The binder covered a broad surface of the disulfide bond formation protein DsbA from Gemmatimonadota, made up of helices, strands and the loops between them. The structures and binding effects described here came from modelling, and none was tested experimentally.

Target sequence: MGDDGARVYLVKFTDPACETCASFSKFTKDALAAFPGRIKLVIRYAPFHMGAEGAVRILEAAKKQGKFWETLDLLYQNQSTWTRHHQVLVHEIWPLLPELGLDLERLRQDMSSPEITAIIEQDKADAEELGVRKTPGFFVNGKPLEPFGARPLAELIKAEIRANYPE

Starting binder, an 80-residue minibinder: QDDEELFEAFLEALASDDWRSPKGKKIRKRMSKYFRRLFESDDAAAARAARRASRTPEARRRNARTRRVFARNPRFPRDR

All substitutions were made in the binder. Each round built on the best design so far, called the reference.

## Round 1: F10W and F70L

Judged against the starting design, F10W with F70L was predicted to improve binding, and this variant became the reference. The starting binder had no reliable placement on the target. Now Leu70, in helix 4, packed against target Val11, Phe13 and Leu130, while Trp10, in helix 1, made no consistent contact. Leucine plausibly suited that hydrophobic patch, although the substitutions were not tested separately.

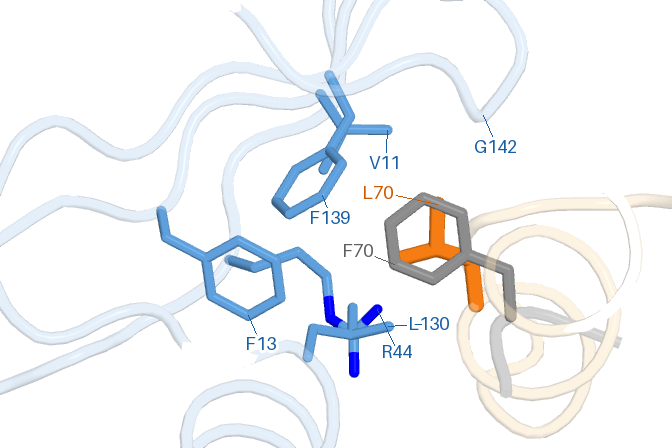
F70L beside target Val11, Phe13 and Leu130, with the old side chain gray, the new one orange and target residues blue. Only one of the repeated predictions is pictured each time, with dashes for its possible hydrogen bonds; only those that persist from model to model count as bonds in the text.

## Round 2: S32N and R67L

S32N and R67L made the binder bind worse in the prediction and were dropped. Ser32, in helix 2, had hydrogen-bonded to target Lys26, and Arg67, in helix 4, had grazed target Asn141 and Gly142. The variant could not be placed with confidence. Asparagine may have misaligned the hydrogen bond, or leucine may have suited the polar loop poorly.

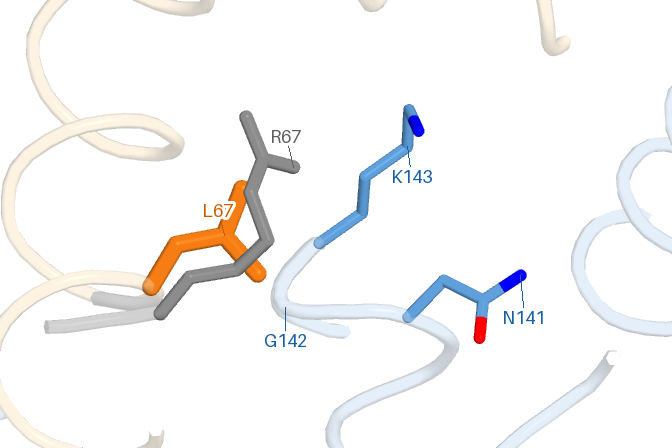
R67L near target Asn141, Gly142 and Lys143.

## Round 3: D43Q and R78I

For D43Q with R78I, the computed verdict was strongly unfavorable. Both were loop positions: Asp43 had sat near the like charge of target Glu155, and Arg78 had made no lasting contact. Removing a repulsion might have helped, yet the binding arrangement became uncertain. The contacts did not explain this.

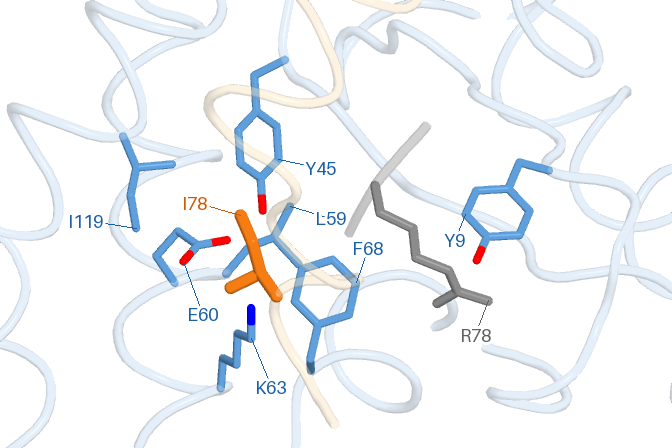
R78I laid onto the earlier pose, near target Tyr45, Glu60 and Lys63.

## Round 4: E4R and L38Y

Against the reference, E4R and L38Y greatly diminished predicted binding. Glu4, in helix 1, had hydrogen-bonded to the backbone of target Ala150 and Arg151. Leu38, in helix 2, had packed against those residues and Ala154. No dependable pose remained. Tyrosine may have crowded this helical surface, and the new arginine may have repelled target Arg151.

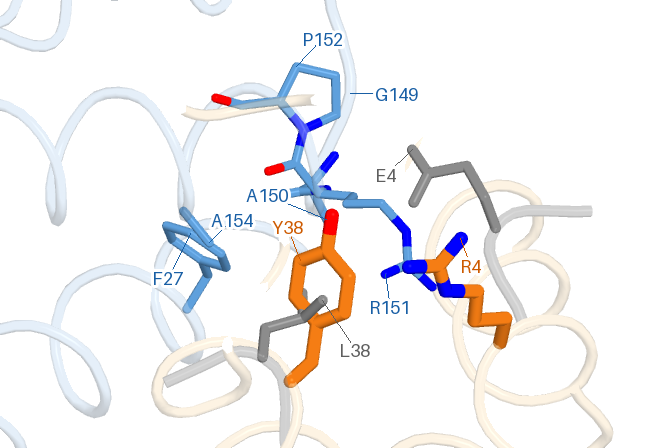
L38Y and E4R laid onto the earlier pose, by target Ala150, Arg151 and Ala154.

## Round 5: S54T and N73E

S54T and N73E left the binder with far worse modelled binding. Ser54, in helix 3, had touched target Lys143, while loop residue Asn73 had rested on target Arg44 and hydrogen-bonded to Asp123. The variant had no settled placement, perhaps because glutamate brought a negative charge beside that aspartate.

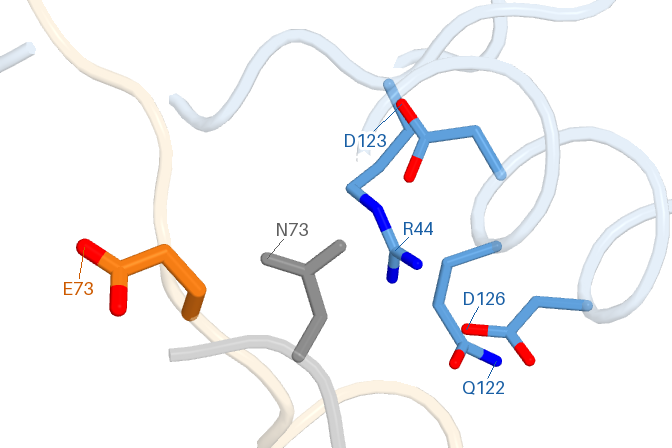
N73E among target Arg44, Asp123 and Asp126.

## Round 6: L38I and P77K

On L38I with P77K, the predicted verdict was heavily unfavorable. Leu38 had lain against target Ala150, Arg151 and Ala154, and loop residue Pro77 against target Tyr9. The pose became unreliable. Isoleucine branches nearer the backbone than leucine, and lysine lacks proline's rigid ring, so either could have disturbed the fit.

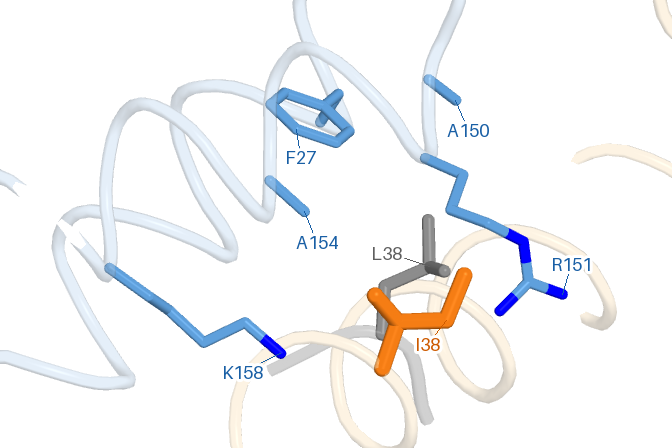
L38I laid onto the earlier pose, facing target Ala150, Arg151 and Ala154.

## Round 7: S41E and A50I

Compared with the reference, S41E and A50I conferred improved predicted binding and were carried forward. Loop residue Ser41 had hydrogen-bonded to target Lys158. Glu41 kept the backbone bond to that lysine and formed a salt bridge with target Arg151, despite lying near Glu155. In helix 3, Ala50 had only brushed target Ala159, whereas Ile50 packed against Glu155 and Leu156. Charge pairing and fuller packing may both have helped. Elsewhere, binder Arg62 paired with target Glu146, and binder Arg65 bonded to the backbone of target Glu129.

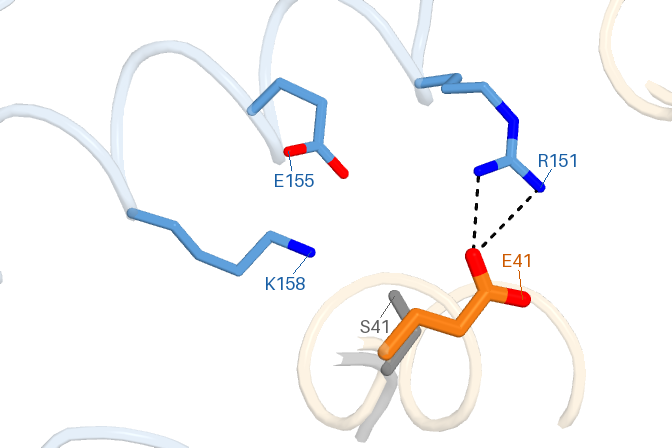
S41E with target Arg151, Glu155 and Lys158.

## Round 8: L38G and L70I

L38G and L70I made the binder bind far worse in the model. Leu38 had covered the target helix around Ala154, and Leu70 had nestled against target Val11, Phe13, Leu130 and Phe139. No credible placement survived. Glycine removed a packing side chain and tends to weaken helices, while isoleucine may have fitted the hydrophobic patch poorly.

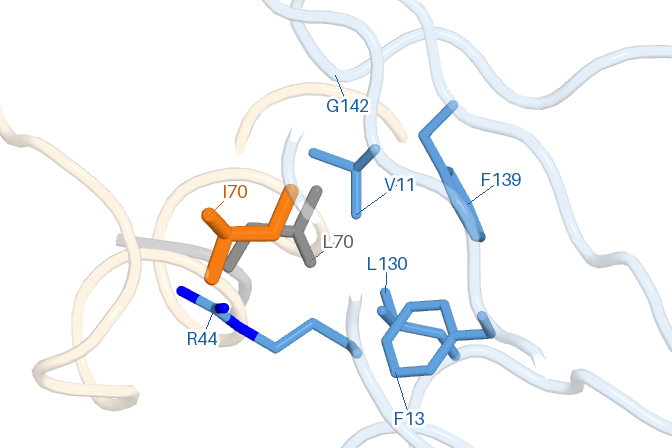
L70I against target Val11, Phe13, Leu130 and Phe139.

## Round 9: F39V and E41Y

Looking at F39V with E41Y, the computed verdict was very unfavorable. Phe39, in helix 2, had packed among target Phe27, Asp30, Ala31, Ala34, Phe35 and Ala154. The variant's position was uncertain. Valine was probably too small to span that largely nonpolar site, and tyrosine could not reproduce Glu41's salt bridge to target Arg151.

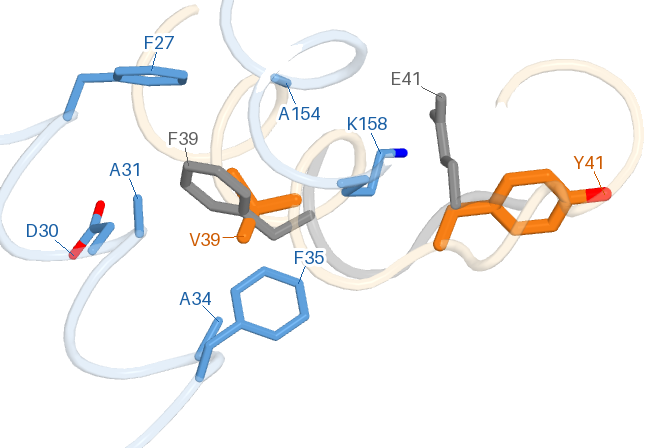
F39V and E41Y near target Phe27, Phe35, Ala154 and Lys158.

## Round 10: R20S and F39S

Judged against the reference, R20S and F39S sharply reduced expected binding. Loop residue Arg20 had leaned on target Gln77 and hydrogen-bonded to Asn78. The model could not confidently place the variant. Serine probably lacked arginine's reach at position 20 and phenylalanine's nonpolar bulk at position 39.

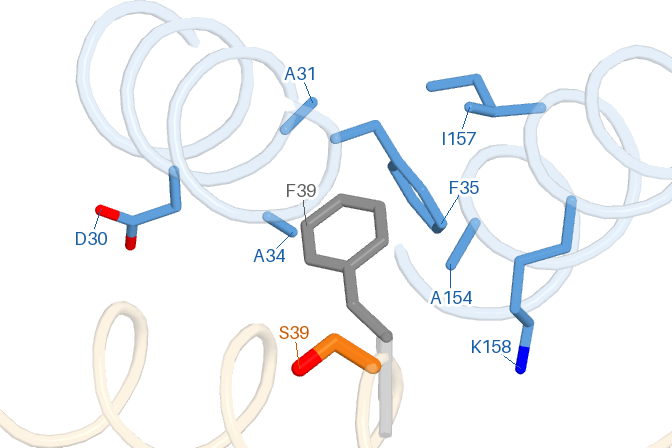
F39S laid onto the earlier pose, near target Ala31, Ala34, Phe35 and Ala154.

## Round 11: F7M and F35W

F7M and F35W gave a binder predicted to bind worse. Met7, in helix 1, still touched target Phe24, and Trp35, in helix 2, still met target Lys26, Phe27 and Asp30. Both lost the contact their phenylalanines had made with target Ala150. That poorer packing seemed to outweigh a new hydrogen bond from binder Asp17 to target Ser80.

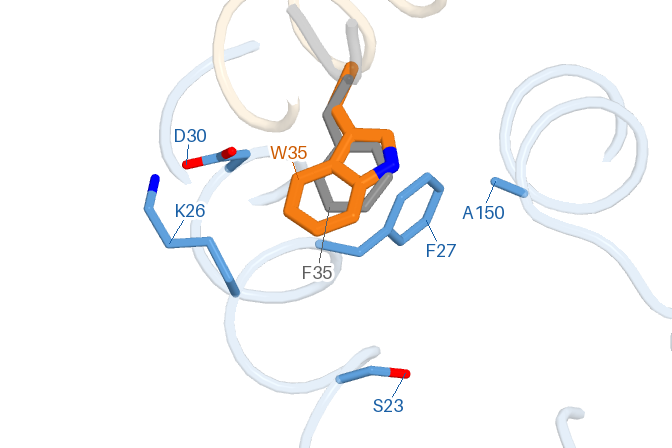
F35W beside target Lys26, Phe27, Asp30 and Ala150.

## Round 12: E4Y and L11F

For E4Y with L11F, the modelled verdict was neutral, and the reference stayed. Tyr4 lost Glu4's hold on the target backbone at Ala150 and Arg151. In helix 1, Leu11 had skimmed target Thr20, Ser23 and Phe24, whereas Phe11 packed against Glu19. Binder Phe7 also reached target Ser23. Gains and losses may have cancelled, or all may have mattered little.

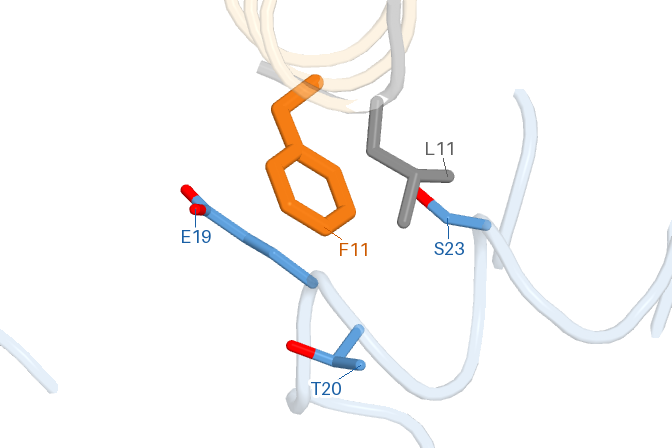
L11F near target Glu19, Thr20 and Ser23, with the old binder laid onto the new pose.

## Round 13: F39P and R75S

Relative to the reference, F39P and R75S conferred much weaker predicted binding. Loop residue Arg75 had bonded to the backbone of target Ile43 and paired with Asp123, though it lay near the positive Arg44. No trustworthy pose emerged. Serine could not make that salt bridge, while proline removed Phe39's aromatic packing and probably distorted helix 2.

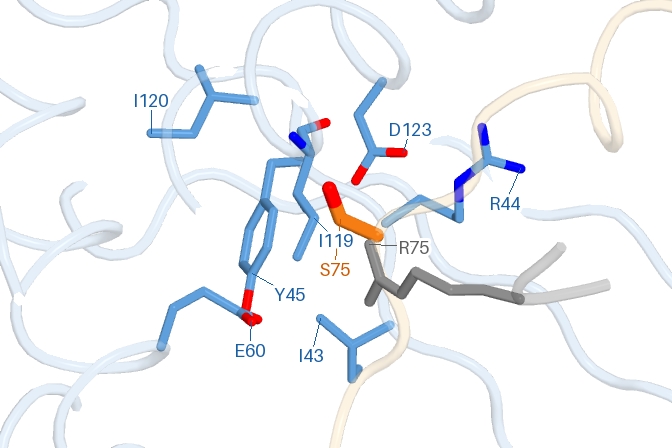
R75S laid onto the earlier pose, near target Ile43, Arg44 and Asp123.

## Round 14: E4N and L38F

E4N and L38F made the binder bind less well in the prediction. Asn4 lost Glu4's contacts. Phe38 kept leucine's partners, including the backbone bond to target Lys158, but binder Phe35 no longer packed against target Lys26. The larger ring may have nudged helix 2, though neither substitution was isolated.

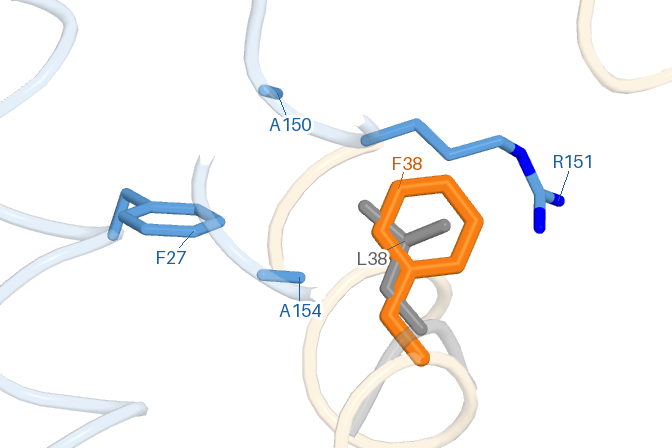
L38F against target Phe27, Ala150, Arg151 and Ala154.

## Round 15: E4Q and N63Q

Looking at E4Q with N63Q, the predicted verdict was favorable, and both entered the reference. Gln4 made no steady contact, suggesting that Glu4's hydrogen bonds were dispensable. In helix 4, Asn63 had touched only target Lys143. The longer Gln63 also packed against Gly142 and hydrogen-bonded to the backbone of Asn141 in that target loop. This extra reach was a plausible source of the gain, although binder Leu70 lost contact with target Phe139.

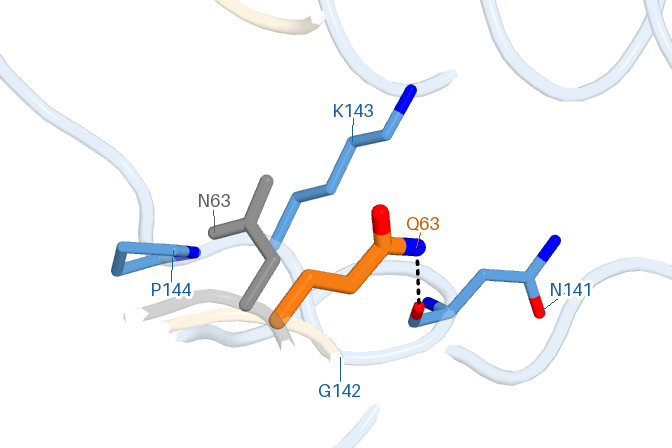
N63Q along target Asn141, Gly142 and Lys143.

## Round 16: T66V and R75E

Judged against the reference, T66V and R75E improved computed binding and were kept. Val66, in helix 4, retained threonine's contacts with target Leu130, Phe139 and Gly142, with a methyl replacing the hydroxyl, which probably suited these nonpolar neighbors. Glu75 gave up arginine's bonds to target Ile43 and Asp123, escaped the repulsion from Arg44, packed against Val42 and formed a salt bridge with Lys63. Binder Leu70 regained target Phe139, while binder Asn73 lost its bond to target Asp123. The credit could not be divided between the substitutions.

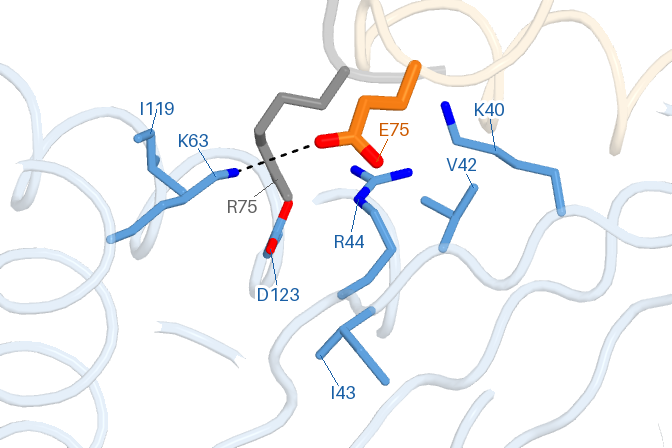
R75E among target Val42, Arg44, Lys63 and Asp123.

## The final design

The round 16 variant was the best overall, with a confidently modelled interface and far better predicted binding than the start. It carried E4Q, F10W, S41E, A50I, N63Q, T66V, F70L and R75E.

Final binder: QDDQELFEAWLEALASDDWRSPKGKKIRKRMSKYFRRLFEEDDAAAARAIRRASRTPEARRRQARVRRVLARNPEFPRDR

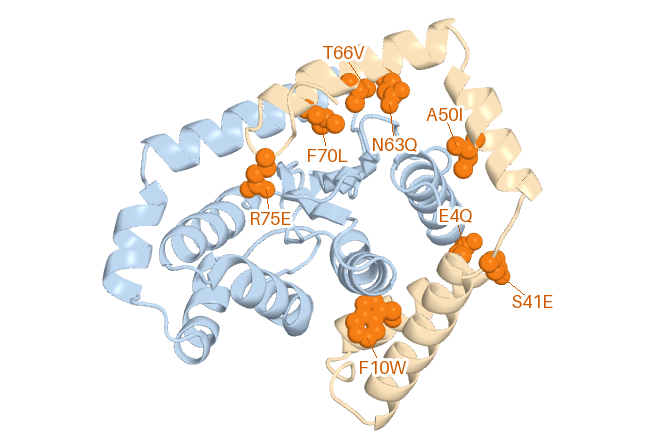
The final complex, with the target pale blue, the binder pale orange and side chains differing from the start as orange spheres.

## What the target wants

The predictions favored well-fitted nonpolar side chains in two regions. Binder Phe7, Phe35, Leu38 and Phe39 covered the target helices around Phe24, Phe27, Ala150 and Ala154, with Ile50 nearby on target Leu156. Binder Val66 and Leu70 covered the target patch formed by Val11, Phe13, Leu130 and Phe139.

Around these, the models favored polar side chains matched to their partners: binder Glu41 with target Arg151, binder Glu75 with target Lys63, binder Arg62 with target Glu146, and binder Gln63 with the backbone of target Asn141. Binder position 4 needed no steady contact.

The predictions disfavored every variant that replaced binder Leu38 or Phe39, as well as the one with an acid at position 73, beside target Asp123. Because substitutions always came in pairs, these preferences remained inferences about the individual positions.